Antibody recognition of a RelE/ParE family toxin

The target is a type II toxin-antitoxin system RelE/ParE family toxin from Streptosporangiales, with the sequence: MGERSKARWRFYTTPSGAEVVSKEIREVLQGKPPLIELGNLMWRIEHDNVLDRDVRTLGRGLREARLSHAGNEYRLYYALLTDGEHLLLGLKFHQKGSGGAQERAIETARDRLAEWRSRI

The starting binder is an antibody Fv: VH: QVQLQQSGPRLVRPSQTLSLTCAISGDSVTSNYSAWNWIRQSPSRGLEWLGYTMNFWFWLNDYAVSVKSRITVNPDTSRNQFTLQLNSVTPEDTALYYCARLNFRSLLDYWGQGTLVTVSS VL: QSALTQPASVSGSPGQSITISCTGTSSDIGSSKYVSWYQQHPDKAPKVLLYYVSNRRSGVSSRFSGSKSGNTASLTISGLQAEDQADYHCSSAEDGLHSVFGGGTKLTVL

In silico complex, binder last:
């Protein structure tokens, strides 16, 4: 009852069903640190309980979740979709590196979001 | 309310495989915010983490170095439970075995009742 | 041998305050926010008291408090009561997943 307004996480899958975001998380984190911290951040986003430093908007519906661990920076790009049930759609995960790599990650997230929305 | 209920034999012969089961109620073994752990306790070593299985949108396992060559922790999604298998046991594996849930705050917040396993001829 | 060092035993009288130490290294206690304390009564499973060094789990008395300085975490029990007689375990996990435990401390209430 009290959860109708609460968004739930889902990771983007390709039209063929490939779990591309889950694979990125597994490969970047190699199944270890900082997986618990990512889970905590995602939970806080799901419960609308984030700090200013945790998230930022990138325009056109894209958001960036920020995670720092042991001197490394990670980004989860996602969208909040409110048509019907609220959905937190995870679109891209990567370890922050050079500006070129980040720009390409954002581009991938935007492409995945546009593809998801086209499935009407 | 999450509850963890353990089952399995209490006596195992040296060189055999120790097998224990932890049944979960009030949560799912497939939960994206939990890791499902085995921990043992002995007078000589105190509490000792052994390993986990977890589903963070994909299945992950890891194990303590001390047992990594002999241990497997597996989920059973159809029965909402997870298991410990520890191969080639010796009397040094005699301990009180617990299953426990690790939550996203890195807290072992629910524990099974414990199973005292004796490894002896 | 446990990864974290706790005193084997401590004692106190009802109403007193006691502190249990848990000493590790810069790579566990020193660098990790994932420091937890567990209480274990005889023949029972451990139950959580504190997490994130000082956060009490819901339902845990405010008589229990935690802190950390350098490589040492501390659990303090104020207003000691007979039911506080138990074993106490500290834990740390640098990555939040791979817990290491102290050797445990037996608290006797005199």
């Amino acid at each position: 009852m009290g959860e109708r307004s609460k968004a739930r996480w889902r990771f983007y899958t390709t039209p063929s069903g490939a779990e591309v975001v889950s694979k990125e998380i597994r490969e970047v984190l190699q199944g270890k640190p900082p997986l618990i911290e990512l889970g905590n951040l995602m939970w806080r986003i799901e419960h609308d309980n984030v700090l200013d430093r945790d998230v930022r908007t990138l325009g056109r519906g894209l958001r960036e979740a920020r995670l720092s661990h042991a001197g490394n920076e990670y980004r989860l790009y996602y969208a909040l979709l409110t048509d019907g049930e609220h959905l937190l759609l995870g679109l891209k995960f990567h370890q922050k590196g050079s500006g070129g790599a980040q720009e390409r990650a954002i581009e991938t997230a935007r492409d995945r979001l546009a593809e998801w929305r086209s499935r009407i | 309310q999450v509850q963890l209920q353990q089952s399995g034999p209490r006596l195992v012969r040296p060189s055999q495989t120790l097998s224990l089961t932890c049944a979960i109620s009030g949560d799912s073994v497939t939960s994206n915010y939990s890791a499902w752990n085995w921990i043992r306790q002995s007078p000589s070593r105190g509490l000792e983490w052994l390993g986990y299985t977890m589903n963070f949108w994909f299945w992950l396992n890891d194990y303590a170095v001390s047992v990594k060559s002999r241990i497997t922790v597996n989920p059973d999604t159809s029965r909402n439970q997870f298991t410990l298998q520890l191969n080639s046991v010796t009397p040094e594996d005699t301990a009180l075995y617990y299953c426990a849930r690790l939550n996203f705050r890195s807290l072992l917040d629910y524990w099974g009742q414990g199973t005292l396993v004796t490894v002896s001829s | 041998q446990s990864a974290l060092t706790q005193p084997a035993s401590v004692s106190g009288s009802p109403g007193q305050s006691i502190t249990i130490s848990c000493t590790g290294t810069s790579s566990d206690i020193g660098s990790s926010k994932y420091v937890s304390w567990y209480q274990q009564h005889p023949d029972k499973a451990p139950k959580v008291l504190l997490y994130y060094v000082s956060n009490r789990r819901s339902g845990v008395s405010s008589r229990f408090s935690g802190s950390k300085s350098g490589n040492t975490a501390s659990l303090t029990i104020s207003g000691l009561q007979a039911e506080d007689q138990a074993d106490y375990h500290c834990s740390s996990a640098e990555d939040g997943l791979h817990s290491v435990f102290g050797g445990g401390t037996k608290l006797t209430v005199l």

Heavy- and light-chain residues carry the prefixes H: and L:, and target residues have none. Numbering runs sequentially along each chain. All structures and outcomes come from comparing computed models of the complex, not from measurement.

The site is mostly helical, centered on the stretch from P33 to E46, with W9 and F11 contributed by a strand. In the starting design, CDR-H2 presents a run of aromatic rings: H:F56 lies against L35, L38, G39 and M42, H:W57 against F11 and M42, and H:F58 against I25 and R26. H:Y33 of CDR-H1 covers G39 and W43 and hydrogen-bonds to E46, while H:F104 of CDR-H3 meets N40 and W43. In the light chain, L:Y34 and L:L97 flank I36, L:Y34 also hydrogen-bonds to E37, and L:D95 rests on P33. This design is the first running best.

1. H:W57N with L:H98K is strongly disfavored by the calculation. The tryptophan lays a broad indole ring against F11 and M42, nonpolar side chains that a small, polar asparagine is poorly suited to cover. L:H98, in CDR-L3, has no persistent contact with the target. Loss of the indole is therefore the likelier cause, but the mutant complex cannot be modelled reliably, and the two effects cannot be separated. Neither mutation is kept.

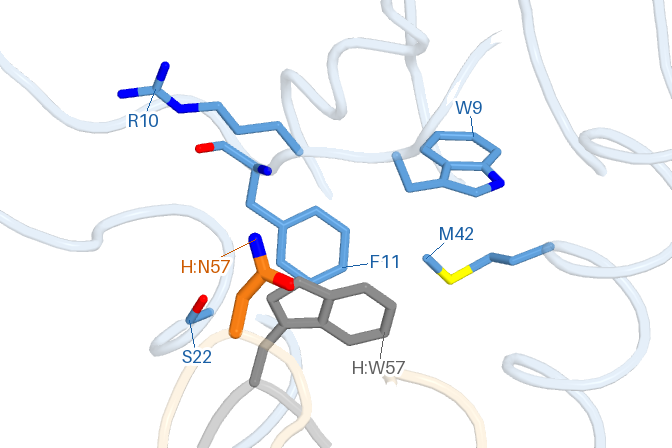
H:W57N, with the old side chain in gray, the new one in orange, and target residues W9, R10, F11, S22 and M42 in blue. Dashes in these pictures mark polar contacts in a single prediction; a bond that most other predictions lack is treated as absent in the text.

2. L:Y52T with L:G96M leaves predicted binding about the same. In CDR-L2, threonine gives up the tyrosine's glancing contact with N40. In CDR-L3, methionine settles against I36, which the glycine only grazes. Elsewhere H:Y33, H:M54 and H:L60 gain packing with E46, I36 and Q30 respectively, while H:F104 leaves W43. These gains and losses may simply cancel. The starting design remains the running best.

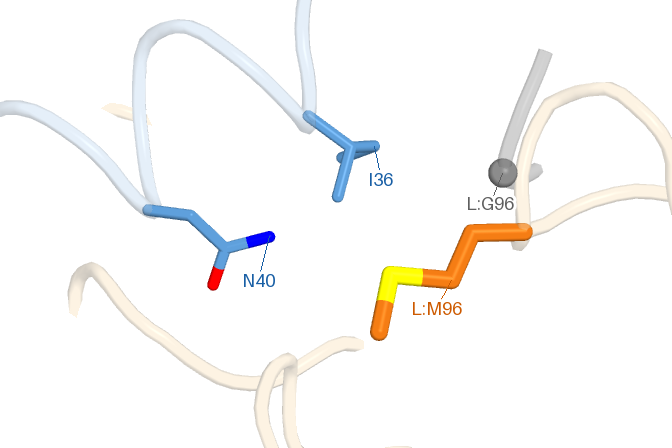
L:G96M beside target residues I36 and N40.

3. H:F56Y with L:G96F gives a large predicted loss. H:F56 occupies the nonpolar patch formed by L35, L38, G39 and M42, where a tyrosine hydroxyl might be buried without a partner. L:G96F, meanwhile, puts a rigid ring next to I36 in place of a flexible glycine. Either could disturb the fit, and with the mutant's placement uncertain, neither explanation can be confirmed. The pair is dropped.

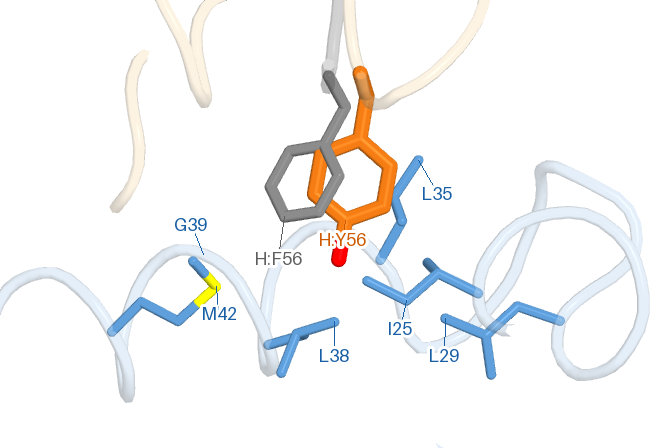
H:F56Y laid onto the earlier design's pose, among target residues I25, L29, L35, L38, G39 and M42.

4. The design carrying H:W57V and H:F58W is predicted to bind far worse. Valine is hydrophobic but probably too short to span F11 and M42 as tryptophan does. Next to it, the enlarged ring at H:58 must fit where phenylalanine meets I25 and R26. No dependable binding geometry emerges, which suggests that a tryptophan moved one place along CDR-H2 cannot stand in for the original. The running best is unchanged.

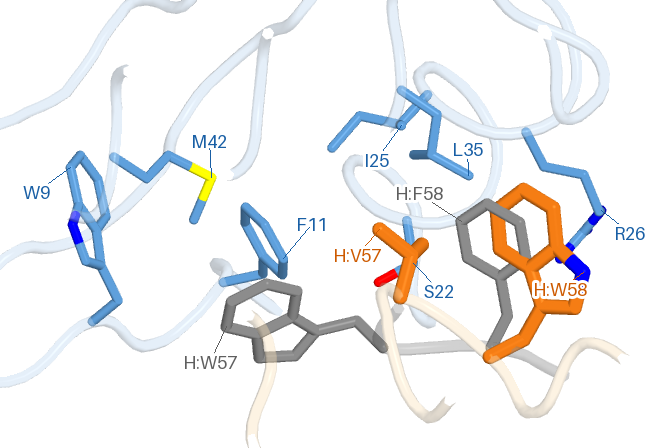
H:W57V and H:F58W with target residues including F11, I25, R26 and M42.

5. Combining H:W57M with L:Y34L brings a large predicted loss. Methionine keeps nonpolar character near F11 and M42 but lacks the flat, rigid face of an indole. In CDR-L1, leucine could in principle still touch I36, yet it cannot make the tyrosine's hydrogen bond to E37. Both are plausible costs, although the model is too uncertain to show the new contacts. Both mutations are set aside.

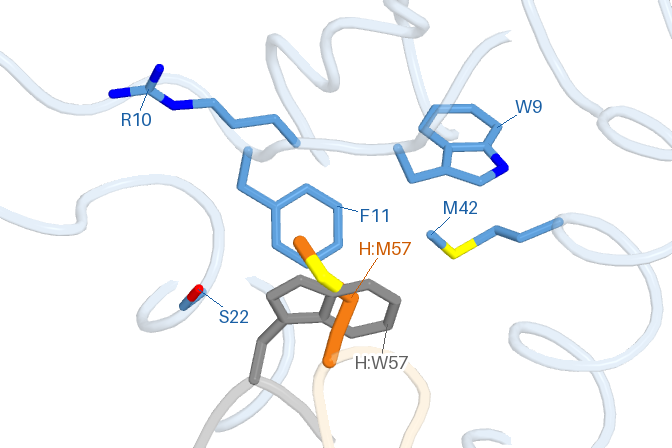
H:W57M near target residues W9, R10, F11, S22 and M42.

6. H:Y33S together with H:F58Q is heavily disfavored. Serine retains a hydroxyl but has no ring to cover G39 and W43, and it is probably too short to reach E46. Glutamine offers a polar amide where phenylalanine lies against I25 and R26. The calculation finds no convincing arrangement for the complex, perhaps because aromatic packing is removed from two parts of the site at once. The starting design stays in place.

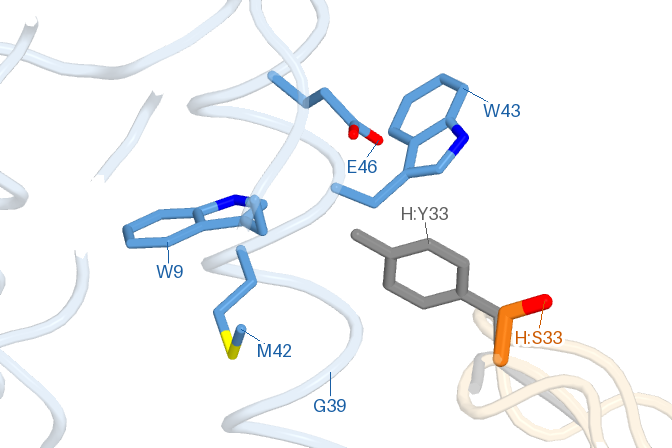
H:Y33S laid onto the earlier design's pose, with target residues W9, G39, M42, W43 and E46.

7. With H:F104W and L:L97V, the Fv is predicted to bind much worse. The first mutation enlarges the CDR-H3 ring that meets N40 and W43, and the second shortens a CDR-L3 side chain resting on I36. Crowding at one position and a gap at the other are reasonable guesses, but the mutant has no trustworthy structure against which to check them. Neither is carried forward.

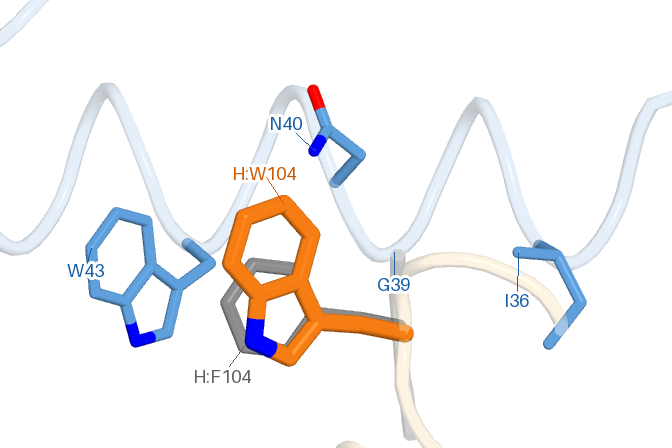
H:F104W with target residues I36, G39, N40 and W43.

8. L:S32G with L:V35I is essentially neutral in the calculation. Both positions lie in CDR-L1, and neither holds a lasting contact with the target before or after mutation. The loop appears to tolerate these small changes away from the contact surface, and the running best stays as it is.

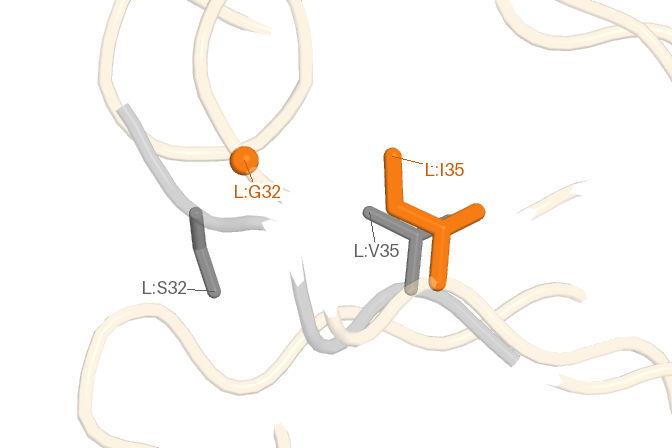
L:S32G and L:V35I, with no target residue close enough to be drawn.

9. H:L102F with L:A93S gives a large predicted gain. The leucine in CDR-H3 has no consistent contact with the target, whereas phenylalanine reaches I36, whose branched hydrocarbon suits an aromatic face. The neighboring contacts change too: H:F104 leaves W43 for I36 and G39, and H:R105 takes up packing against W43. Position L:93, in CDR-L3, stays out of contact as either alanine or serine. Fuller enclosure of I36 by CDR-H3 is the likely explanation, although neither mutation is tested alone. Both are kept in the new running best.

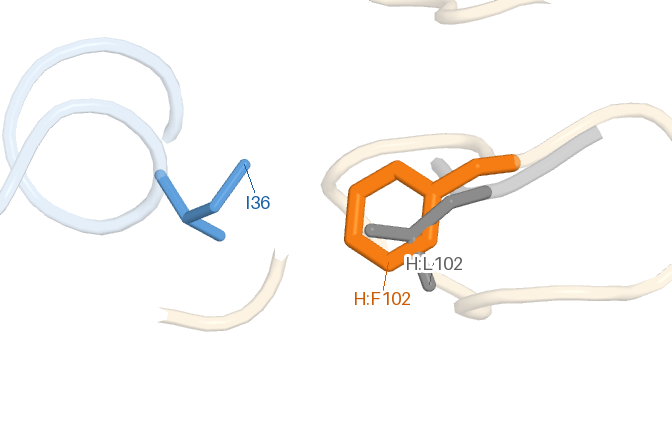
H:L102F beside target residue I36.

10. Adding H:Y33N and L:D95L to this running best is disfavored by the calculation. The antibody adopts a different pose. In place of the tyrosine's contacts with G39, W43 and E46, asparagine hydrogen-bonds to target residues K6 and H47. The new CDR-L3 leucine lies against target R44 and L51, whereas the aspartate only skims P33 and I36. These new interactions apparently do not repay the loss of the original arrangement, and the pair is discarded.

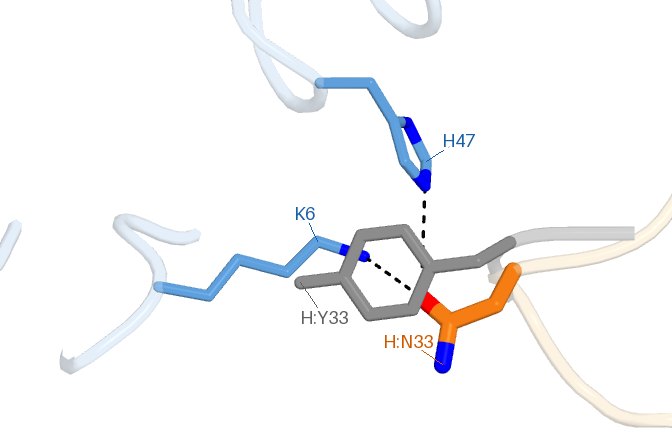
H:Y33N with target residues K6 and H47, the old binder laid onto the new pose.

11. H:W57P with L:G96R is predicted to bind worse. In the running best, H:W57 lies against W9, F11 and M42 and hydrogen-bonds to the backbone of W9. Proline keeps only the contact with F11 and has no NH to donate. Arginine at L:96 reaches P33, and H:Y33 gains packing with M42 and E46 and a hydrogen bond to the M42 backbone. These additions may soften the loss of the indole, but the running best is retained.

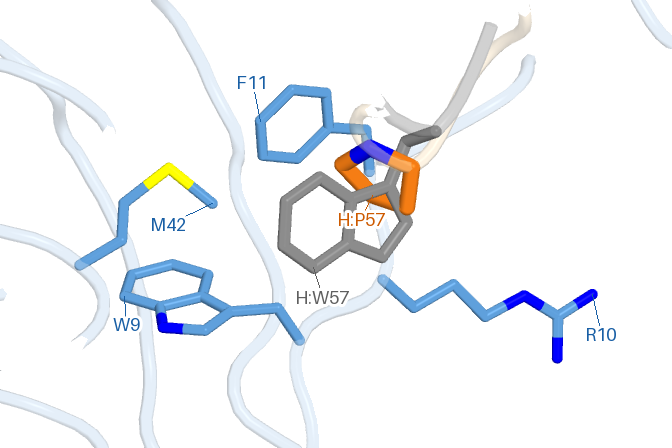
H:W57P with target residues W9, R10, F11 and M42.

12. Pairing H:W57M with L:G96F produces a large predicted loss. Methionine still touches F11 but trades W9 and M42 for I25 and L35, and the backbone hydrogen bond disappears. The phenylalanine at L:96 lies against I36 and N40. The pose shifts: H:F56 loses L38, and H:F58 moves from S22 and I25 to L35. New contacts from H:L60 to L35 and from the H:N61 backbone to K32 seem a poor exchange for the original seating of CDR-H2. Either mutation could drive the shift, and neither is kept.

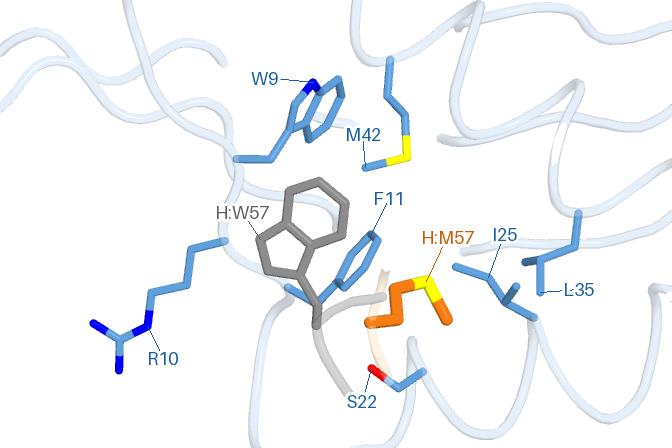
H:W57M among target residues including W9, F11, I25, L35 and M42.

13. H:M54L with H:S106T is favored by the calculation. Leucine at H:54, in CDR-H2, brushes L35 just as methionine does, and H:106, in CDR-H3, makes no regular target contact in either form. The contacts do not explain the gain. The branched side chains might steady their loops, but that is conjecture. Both mutations join the running best.

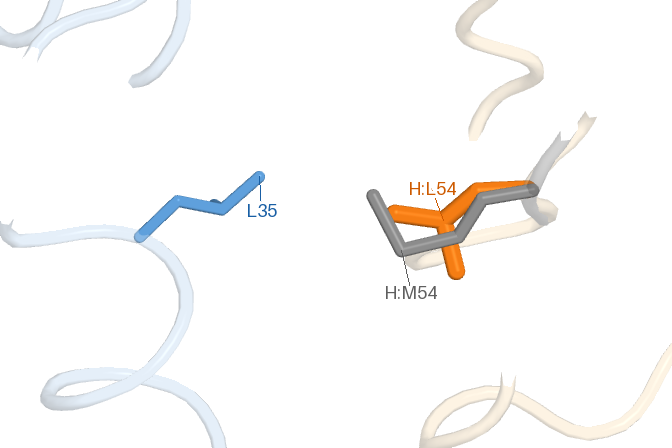
H:M54L beside target residue L35.

14. The design with H:Y33V and L:G96L is predicted to bind far worse. Valine only grazes G39, giving up the tyrosine's packing with W43 and its hydrogen bond to E46. Leucine at L:96 gains contact with I36, but hydrogen bonds vanish elsewhere: from H:W57 to the W9 backbone, and from both L:Y52 and the H:F104 backbone to N40. The changes seem to loosen the fit across the site, and the running best stands.

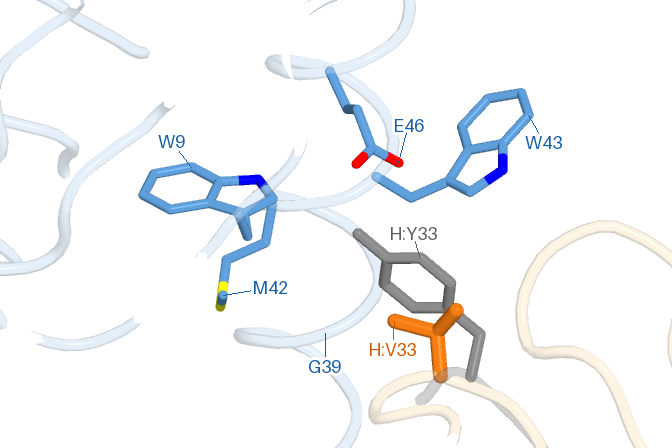
H:Y33V with target residues W9, G39, M42, W43 and E46.

15. H:F104W with L:Y52L is strongly disfavored. Tryptophan lies against I36 and N40 but loses the phenylalanine's contact with G39 and its backbone hydrogen bond to N40. Leucine cannot replace the hydrogen bond that L:Y52 now makes to N40. In addition, H:Y33 loses G39 and H:F56 loses M42, as might happen if the larger ring held the antibody off the helix. Neither mutation is adopted.

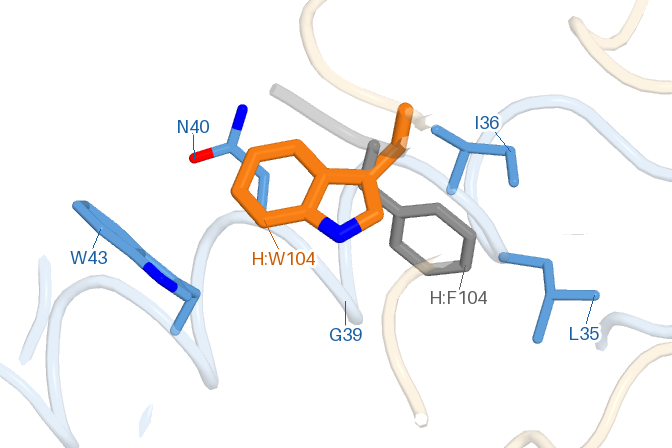
H:F104W with target residues L35, I36, G39, N40 and W43.

The best design overall is design 13, which carries H:M54L, H:L102F, H:S106T and L:A93S. It is predicted to bind far better than the starting Fv, and its interface is modelled with confidence.

Its sequence is: VH: QVQLQQSGPRLVRPSQTLSLTCAISGDSVTSNYSAWNWIRQSPSRGLEWLGYTLNFWFWLNDYAVSVKSRITVNPDTSRNQFTLQLNSVTPEDTALYYCARFNFRTLLDYWGQGTLVTVSS VL: QSALTQPASVSGSPGQSITISCTGTSSDIGSSKYVSWYQQHPDKAPKVLLYYVSNRRSGVSSRFSGSKSGNTASLTISGLQAEDQADYHCSSSEDGLHSVFGGGTKLTVL

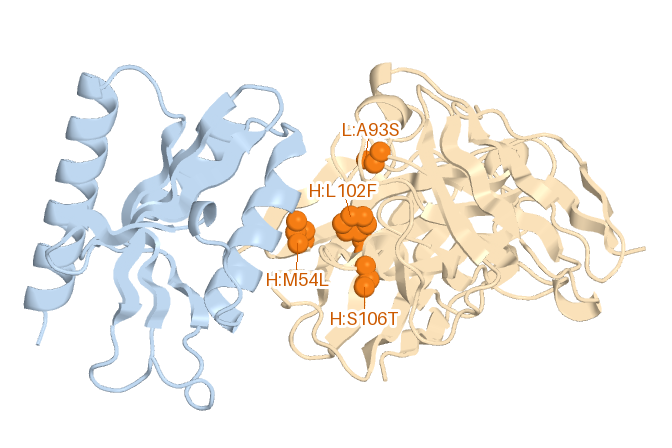
The whole final complex, with the target in pale blue, the binder in pale orange, and side chains that differ from the start as orange spheres.

For this target, the predictions favor aromatic side chains fitted closely to a largely nonpolar helical face. CDR-H2 supplies H:F56 over L35, L38, G39 and M42, H:F58 against S22, I25 and R26, and H:W57, whose indole both covers F11 and M42 and bonds to the W9 backbone. Tyrosine suits H:33, combining a ring for W43 with a hydroxyl for E46. The favored arrangement around I36 has phenylalanines at H:102 and H:104, supported by L:Y34 and L:L97, with H:R105 lying against W43. Polar partners complete the interface: L:Y52 and the H:F104 backbone bond to N40, and L:K33 forms a salt bridge with E37.

The predictions weigh against smaller residues at H:33 or H:57, against replacing H:F56 or H:F58, and against tryptophan at H:104. No design with added bulk at L:96 improves on the running best. Because every mutation comes paired with another, these preferences remain inferences. The predicted gains come from designs that keep the existing aromatic contacts, extend nonpolar coverage of I36, or make conservative changes in the adjoining loop positions.